# Mutations in a minibinder against a Bacillaceae thiol-disulfide oxidoreductase

The target was a thiol-disulfide oxidoreductase from Bacillaceae.

Target sequence: MKLRDPLPELTGATTWLNSDALNRQDLIGVTPTLVHFWSISCHLCKNAMPYVNELRDSYQNDVNVIAVHMPLSRQDTDLEKITKVAQAHNMTQPIYIDNELNLSNQFRTRYVPTYYLFDQNGELRHYQTDGKISIIRNRLNRILNK

Starting binder: GKEEDEKLEKLLLEFAKKNPELMKLLEKNVQGEEFITYYLFVQFRKFMRKNGMNGKSVEEAIKAMLEEQLKEFKAEQ

A model of the two together, with the target as the first chain:
């Protein structure tokens, strides 16, 4: 995925946690969107999760926050285990379950954690593979002030 | 089942390792060997849903899918 690429349609989930299926059309027009890829077996992802959640909570309706669970092995595909780990890490955002790697392949995401920040028009403005969420927060503030 | 899936995963990795160019691209572009295994498993299932066996053995189908993956990674370079 390259800068200015459009937010893909969010079809092809195994299922969704914490919400009904979300449509690209409902996310675009008003608010930027943070898409974050994680796995239950990813320690770096889980270590960063409190800061992702703090961003979610502090910006409220000024940002859409969507998690994508990308399994790193077949053992990571257990929906009950994913649900329990998400709850343990206070993930209240919508979670796209990507057991078939549909969204991962469309993003060309093959690493976790990976973070994608789209502006209000659904255009990619920033992406990163490290868990320093302060960088994302700074970019989000610039988007929201424009 | 689980046991059949594990057997297929091992076979996919074994065949991928016979192609050093493909393995180099996988190792460069994906998280690690465990995810390479799962990635190939998912890609093979998608390949089979699209193409079926079409008179191929399982091993021939695996080789065909791996050739497709190599082309896709080369196009991404």
């Amino acid at each position: 995925m390259k800068l200015r690429d459009p937010l893909p349609e969010l079809t092809g989930a195994t299922t969704w946690l914490n919400s009904d299926a979300l449509n690209r059309q409902d996310l675009i027009g008003v608010t930027p969107t943070l898409v974050h890829f994680w796995s239950i077996s990813c320690h770096l992802c889980k270590n960063a999760m409190p800061y992702v959640n703090e961003l979610r909570d502090s910006y409220q309706n000024d940002v859409n926050v969507i998690a994508v669970h990308m399994p790193l092995s077949r053992q990571d595909t257990d929906l009950e285990k994913i649900t329990k780990v998400a709850q343990a890490h206070n993930m209240t955002q919508p979670i796209y379950i990507d057991n078939e790697l549909n969204l991962s392949n469309q993003f060309r995401t093959r690493y976790v954690p990976t973070y994608y920040l789209f502006d209000q028009n659904g255009e990619l403005r920033h992406y990163q593979t490290d868990g320093k969420i302060s960088i994302i927060r700074n970019r989000l503030n610039r988007i929201l002030n424009k | 089942g689980k046991e059949e899936d594990e057997k297929l995963e091992k076979l996919l990795l074994e065949f991928a390792k016979k192609n050093p160019e493909l393995m180099k691209l996988l190792e460069k572009n994906v998280q690690g060997e465990e995810f390479i295994t799962y990635y190939l498993f998912v890609q093979f299932r998608k390949f089979m849903r699209k193409n079926g066996m079409n008179g191929k053995s399982v091993e021939e189908a695996i080789k065909a899918m791996l050739e497709e993956q190599l082309k896709e990674f080369k196009a991404e370079q």

All structures and binding outcomes described here were computed, and none was measured.

## 1. Binder Lys28 and Tyr39

The first mutant changed lysine 28 to arginine and tyrosine 39 to phenylalanine. Lys28 had hydrogen-bonded through its backbone to target Tyr111, while Tyr39 grazed target Leu101, Asn105 and Arg110. Relative to the baseline (the best design so far, replaced only by an improvement), the mutant was predicted to be an equivalent binder. Arg28 made no stable contact and Phe39 remained peripheral, suggesting that the lost bond and hydroxyl mattered little.

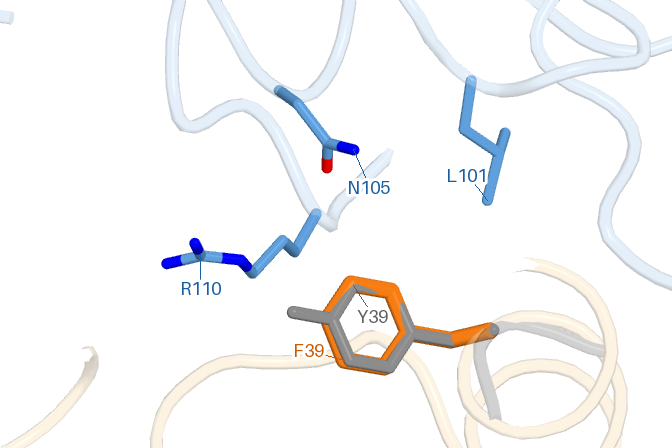
Tyrosine 39 to phenylalanine (old side chain gray, new orange) with target Leu101, Asn105 and Arg110 (blue). Here and below, any dashes link polar atoms that lie close in one sampled model; the text follows the consensus of the predictions, so the two can differ.

## 2. Binder Glu6 and Glu34

Glutamate 6, salt-bridged to target Arg74, was changed to glutamine, and glutamate 34, resting against target Ser73, to aspartate. This mutant was expected to bind as avidly as the baseline. Gln6 only brushed Arg74, and Asp34 target Leu72. Other acids on the binder's first helix probably sufficed for the arginine.

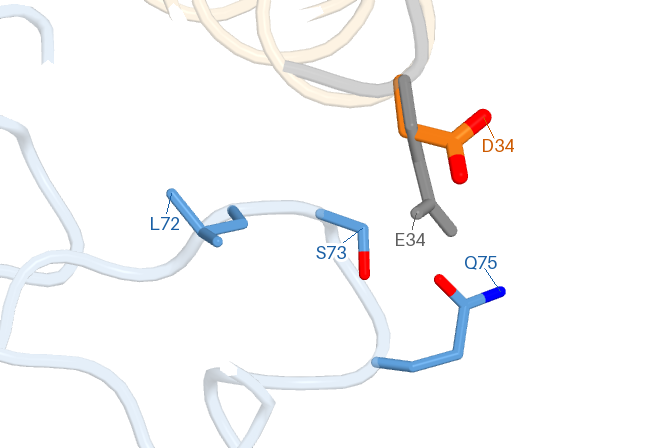
Glutamate 34 to aspartate with target Leu72, Ser73 and Gln75.

## 3. Binder Asp5 and Tyr38

Aspartate 5, which lay against target Arg74, became glutamine, and tyrosine 38 became leucine. From the third helix, Tyr38 had covered target Pro71, Ser73, Arg74, Thr77 and Leu101 and hydrogen-bonded to the Asn99 backbone. The mutations pushed predicted binding downward. Leu38 reached only Pro71 and Ser73, and Gln5 scarcely met Arg74. A short, branched side chain may have covered this patch poorly, although either mutation could have been responsible.

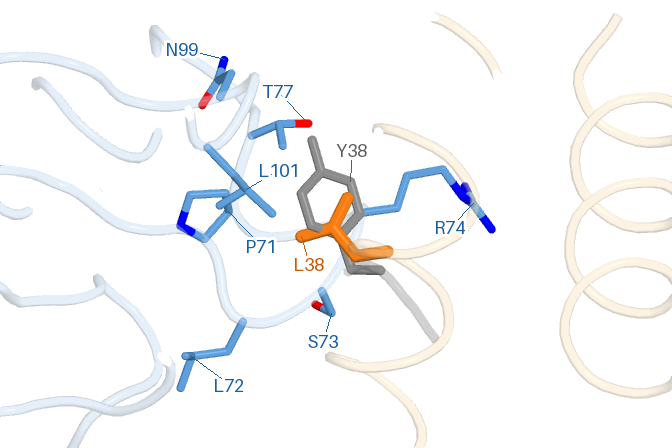
Tyrosine 38 to leucine with target Pro71, Ser73, Arg74 and Asn99.

## 4. Binder Glu6 and Lys46

Glutamate 6, a partner of target Arg74, was changed to serine, and lysine 46 to arginine. Lys46 had hydrogen-bonded to target Asn102 and the Glu100 backbone. The modelled result was a binder on a par with the baseline. Ser6 made little contact, Arg46 kept only the Asn102 bond, and binder Arg49 lost its salt bridge to Glu100. These polar links appeared dispensable.

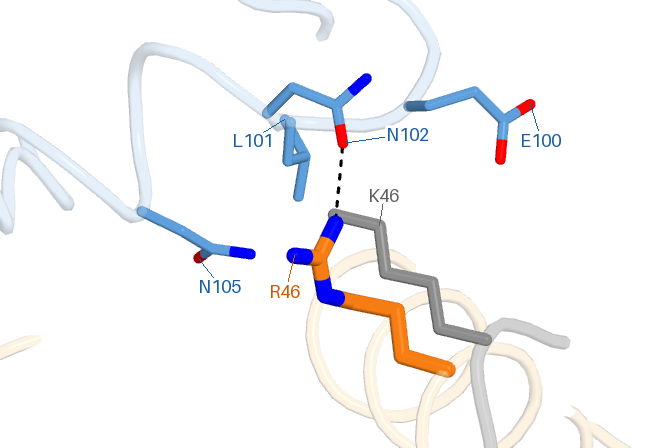
Lysine 46 to arginine with target Glu100 and Asn102.

## 5. Binder Glu27 and Glu34

Glutamate 27, at the fringe of target Tyr111, became arginine, and glutamate 34, against target Ser73, became methionine. Predicted avidity matched that of the baseline. Arg27 found no lasting partner and Met34 merely skimmed target Leu72 and Ser73, so both positions probably lay at the tolerant rim of the interface.

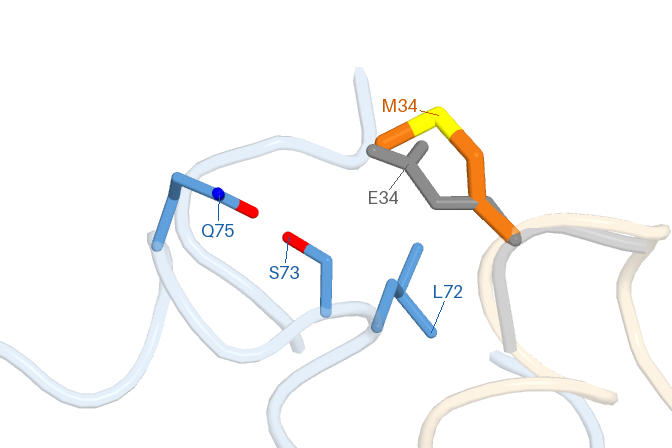
Glutamate 34 to methionine with target Leu72 and Ser73.

## 6. Binder Lys28 and Gln43

Lysine 28 was changed to tyrosine and glutamine 43 to histidine. The originals had hydrogen-bonded to target Tyr111 and Asn105, respectively. Predicted binding moved essentially nowhere. Both bonds survived, presumably because the first used the binder's backbone and histidine could stand in for glutamine's polar amide.

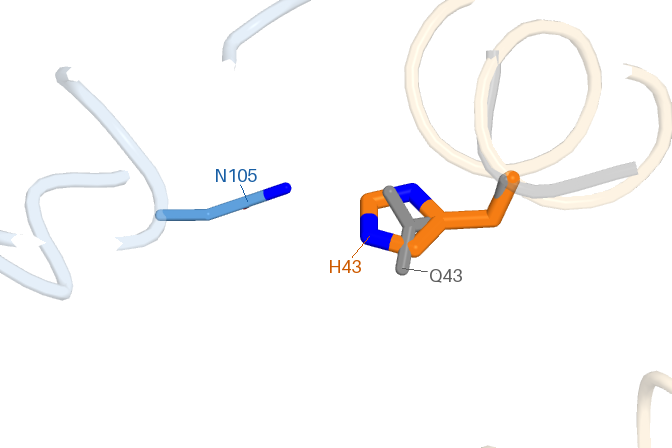
Glutamine 43 to histidine with target Asn105.

## 7. Binder Lys2 and Gln43

Lysine 2, marginally in contact with target Arg74, became glutamate, and glutamine 43, bonded to target Asn105, became methionine. The pair made a better predicted binder, which became the baseline. Glu2 formed a salt bridge with Arg74, binder Glu9 gained packing against that arginine, and Met43 lay against Asn105. Replacing a like charge with an opposite one plausibly helped, but the mutations were not tested separately.

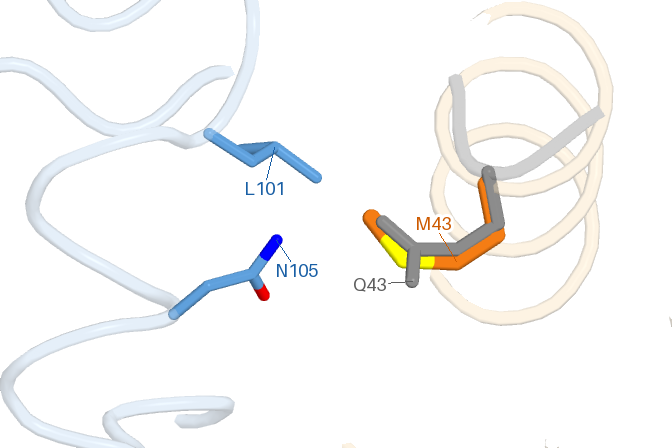
Glutamine 43 to methionine with target Leu101 and Asn105.

## 8. Binder Gln31 and Glu34

Glutamine 31 was changed to phenylalanine and glutamate 34, beside target Ser73, to tryptophan. Gln31, in the loop before the third helix, had packed against target Leu72 and Tyr111, bonded backbone to backbone with Arg110, and hydrogen-bonded to the Val112 backbone. The mutant was expected to bind far less avidly than the baseline.

Phe31 retained only Tyr111, Trp34 hardly engaged, and binder Val30, Phe35 and Phe73 all lost their packing against Arg110. Because position 34 had tolerated other changes, the loss of glutamine's hydrogen bonds was the likelier cause, though tryptophan's bulk could have contributed.

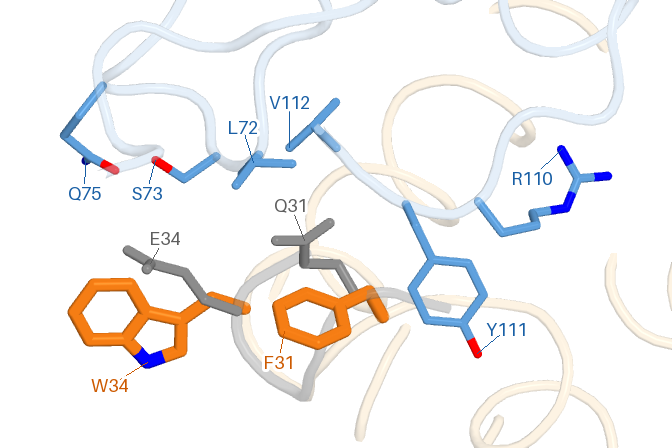
Glutamine 31 to phenylalanine and glutamate 34 to tryptophan with target Leu72, Ser73, Arg110, Tyr111 and Val112.

## 9. Binder Gln31 and Tyr38

Glutamine 31, bonded to target Arg110 and Val112, became glycine, and tyrosine 38, spanning target Pro71 to Leu101, became tryptophan. Together they drove predicted binding sharply downward. Gly31 barely reached Arg110. Trp38 bonded to the Pro71 backbone and packed along target Leu72, Ser73, Arg74 and Thr77, but missed Asn99 and Leu101. Glycine may have loosened the binder's loop, while the larger ring may have fitted less well.

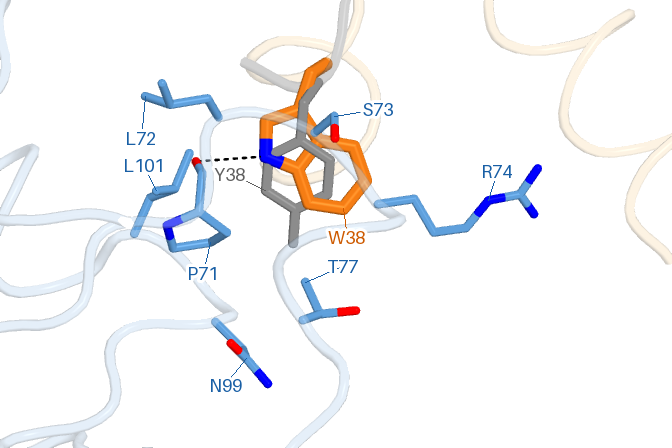
Tyrosine 38 to tryptophan with target Pro71, Leu72, Ser73, Arg74 and Thr77.

## 10. Binder Glu2 and Glu9

Glutamate 2 and glutamate 9, both salt-bridged to target Arg74, were each changed to tryptophan. The mutant was computed to be about as good a binder as the baseline. Trp2 had no steady contact, whereas Trp9 packed against Arg74. An aromatic face can interact favorably with arginine, which may have offset the lost charges.

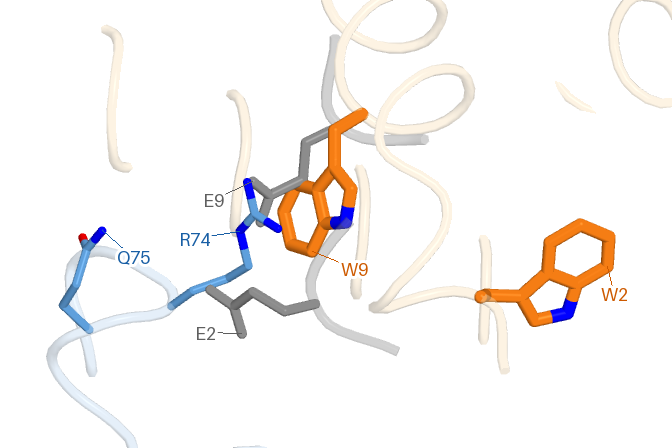
Glutamates 2 and 9 to tryptophan with target Arg74 and Gln75.

## 11. Binder Gln31 and Phe35

Glutamine 31, bonded to target Arg110 and Val112, became glutamate, and phenylalanine 35 became methionine. Phe35 had nestled among target Met70, Pro71, Leu72, Leu101 and Arg110, sharing a backbone hydrogen bond with Leu72. Predicted avidity fell below the baseline.

Glu31 kept only target Tyr111, and Met35 only Leu72 and Leu101, while binder Val30, Phe73 and Glu76 lost interactions with Arg110. Glutamate lacks the amide's hydrogen-bond donor and methionine the ring's broad surface, so either could explain the decline.

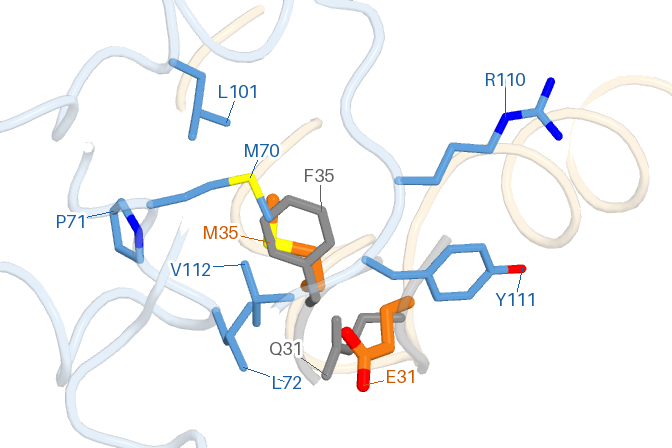
Phenylalanine 35 to methionine and glutamine 31 to glutamate with target Leu72, Leu101, Arg110, Tyr111 and Val112.

## 12. Binder Gln31 and Phe35

The same residues, which flanked target Leu72 and Arg110, were mutated again: glutamine 31 to alanine and phenylalanine 35 to glutamate. These changes sent predicted binding steeply downward. Ala31 made only glancing contacts, and Glu35 packed against Leu72 alone. Alanine could not replace the amide, and a carboxylate was probably ill suited to the largely hydrophobic pocket.

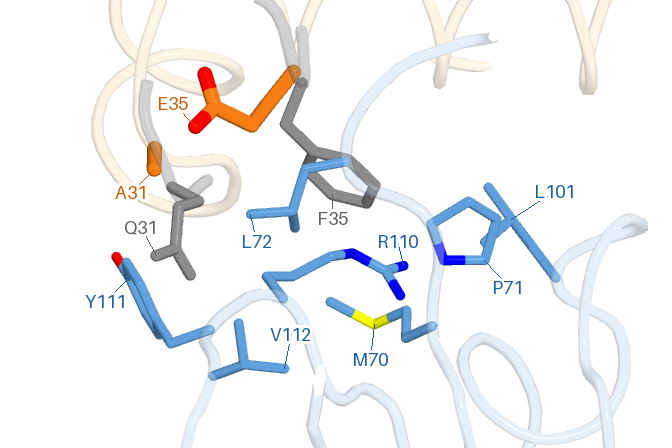
Phenylalanine 35 to glutamate and glutamine 31 to alanine with target Met70, Leu72, Leu101 and Arg110.

## 13. Binder Glu9 and Phe35

Glutamate 9, paired with target Arg74, was changed to methionine, and phenylalanine 35, in the pocket by target Leu72, to tyrosine. The result was a poorer predicted binder than the baseline. Met9 scarcely touched Arg74, although binder Asp5 gained a salt bridge there. Tyr35 kept target Met70, Leu72 and Arg110 but lost Pro71 and Leu101. The pocket may have accommodated the hydroxyl poorly, but the change at position 9 could also have been costly.

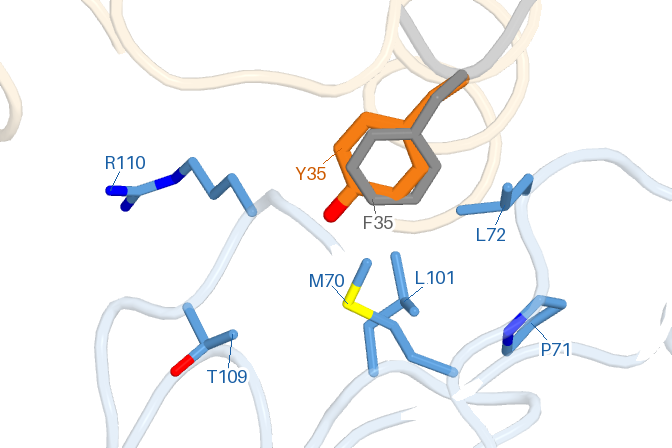
Phenylalanine 35 to tyrosine with target Met70, Pro71, Leu72, Leu101 and Arg110.

## 14. Binder Glu6 and Tyr38

Glutamate 6, which in this baseline only grazed target Arg74, became aspartate. Tyrosine 38, bonded to target Asn99 and covering the Pro71 patch, became methionine. The mutant was expected to bind more avidly than the baseline and replaced it.

Binder Asp6 and Asp5 both formed salt bridges with Arg74. Met38 lay along target Pro71, Leu72, Ser73 and Arg74 without the Asn99 bond, and binder Phe35 lost its backbone bond to Leu72. The new charge pairs may have outweighed these losses, with flexible methionine fitting where leucine had fallen short.

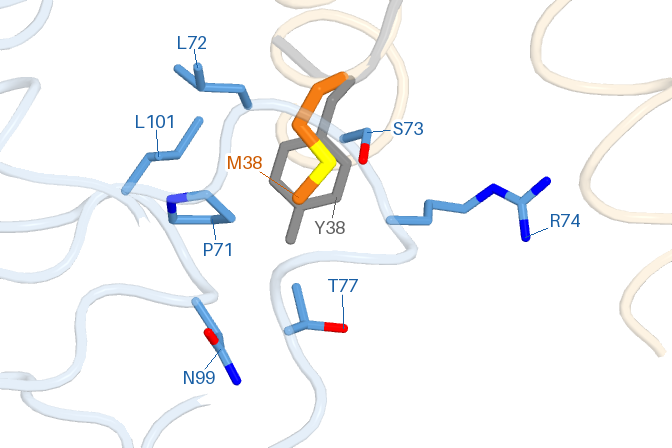
Tyrosine 38 to methionine with target Pro71, Leu72, Ser73 and Arg74.

## 15. Binder Arg49 and Phe73

Arginine 49, salt-bridged to target Glu100, was changed to asparagine, and phenylalanine 73, packed against target Arg110 from the fourth helix, to aspartate. Predicted binding stayed essentially level. Asn49 lost contact, while Asp73 formed salt bridges with target Arg108 and Arg110, and binder Glu76 gave up its bridge to the latter. Charge pairing apparently substituted for aromatic packing.

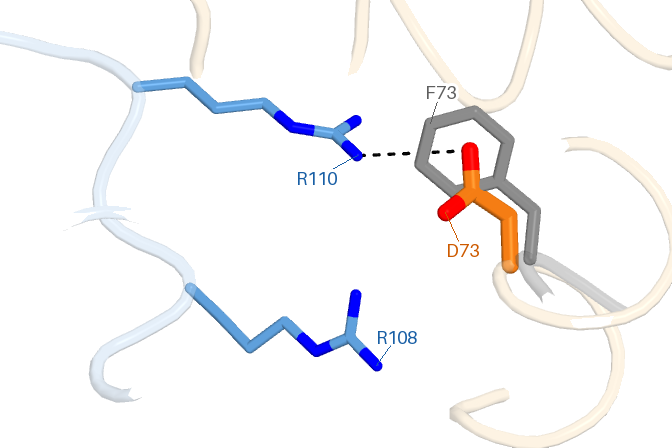
Phenylalanine 73 to aspartate with target Arg108 and Arg110.

## 16. Binder Arg49 and Phe73

Arginine 49 next became phenylalanine and phenylalanine 73 became leucine, again altering partners of target Glu100 and Arg110. This made a far poorer predicted binder than the baseline. Neither new residue held a contact, the binder shifted on the target, and binder Asp5 lost its hold on target Arg74. Leucine offered Arg110 neither ring nor charge, but the local contacts did not fully explain so large a change.

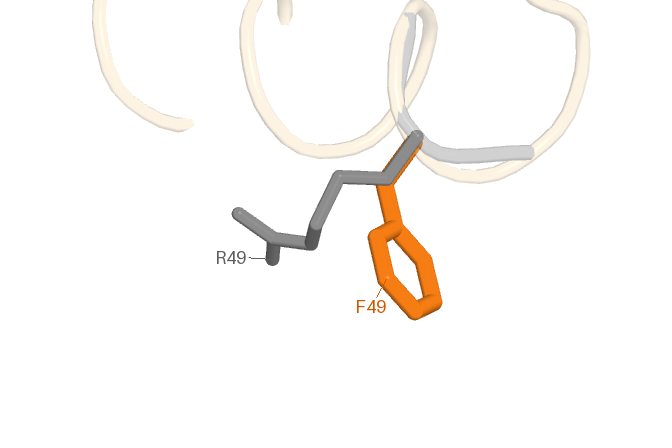
Arginine 49 to phenylalanine, with the old binder superimposed on the new pose and no target residue near enough to draw.

## 17. Binder Glu9 and Val30

Glutamate 9, paired with target Arg74, was changed to glutamine, and valine 30, a loop residue against target Arg110, to glutamate. The mutant was expected to bind much less avidly than the baseline. Gln9 still packed against and hydrogen-bonded to Arg74, but Glu30 made no stable contact, and binder Gln31 lost its Leu72 packing and Arg110 backbone bond on the target. Disturbance of the loop seemed the likelier cause: a nearby arginine did not guarantee an acid a salt bridge.

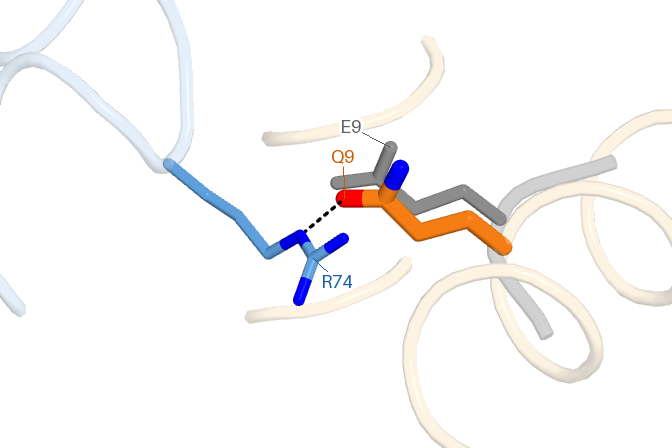
Glutamate 9 to glutamine with target Arg74.

## 18. Binder Val30 and Met38

Valine 30, against target Arg110, became methionine, and methionine 38, along target Pro71 to Arg74, reverted to tyrosine. The mutations pushed predicted binding upward and were kept. Met30 packed against Arg110 and bonded through its backbone to target Tyr111. Tyr38 recovered target Thr77, Leu101 and Asn99, and binder Phe35 regained its backbone bond to target Leu72. Either mutation may have supplied the gain, which came despite binder Asp5 losing its salt bridge.

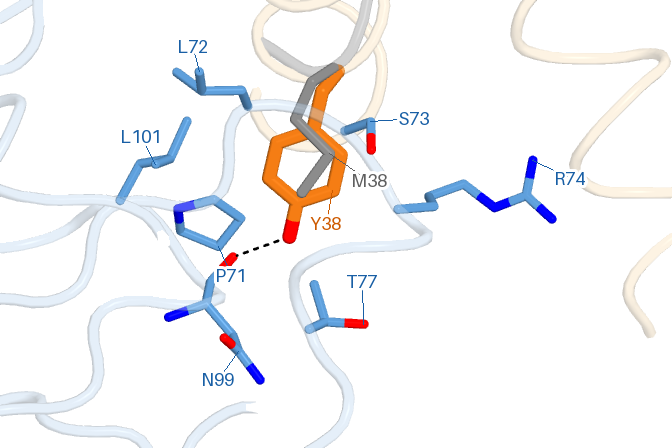
Methionine 38 to tyrosine with target Pro71, Arg74, Thr77, Asn99 and Leu101.

## What the predictions favored

Mutant 18 was the best design overall, with a confidently modelled interface and far better predicted binding than the start. It carried lysine 2 to glutamate, glutamate 6 to aspartate, valine 30 to methionine and glutamine 43 to methionine.

Final binder: GEEEDDKLEKLLLEFAKKNPELMKLLEKNMQGEEFITYYLFVMFRKFMRKNGMNGKSVEEAIKAMLEEQLKEFKAEQ

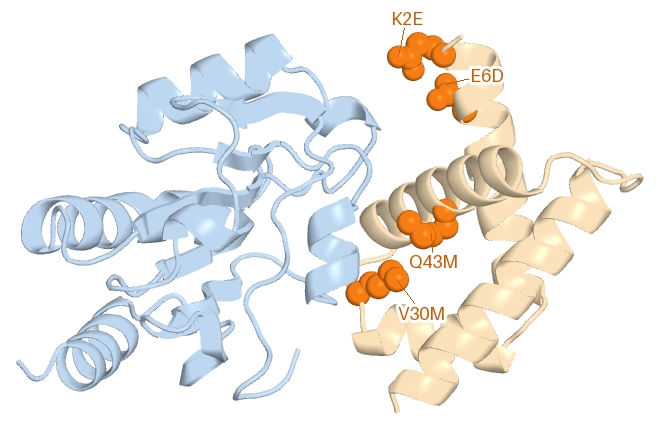
The final complex, with the target pale blue, the binder pale orange and side chains differing from the start as orange spheres.

Because mutations came in pairs, individual preferences remained inferences. The predictions favored a binder with glutamine at 31, bonding to the target backbone at Arg110 and Val112, and phenylalanine at 35, among target Met70, Leu72 and Leu101. Every mutant that replaced either was predicted to bind worse. Position 38 suited tyrosine, with methionine a workable alternative, and position 30 a hydrophobic side chain against Arg110.

Around this core, the predictions favored acids on the binder's first helix facing target Arg74, although no single salt bridge appeared essential, and a ring or an acid at binder position 73 beside target Arg110. Binder positions 28, 39, 43 and 46 tolerated the changes tried, as did 34 with aspartate or methionine. The changes to avoid, on this evidence, were replacing Gln31 or Phe35, placing an acid at 30, using leucine or tryptophan at 38, and combining phenylalanine at 49 with leucine at 73.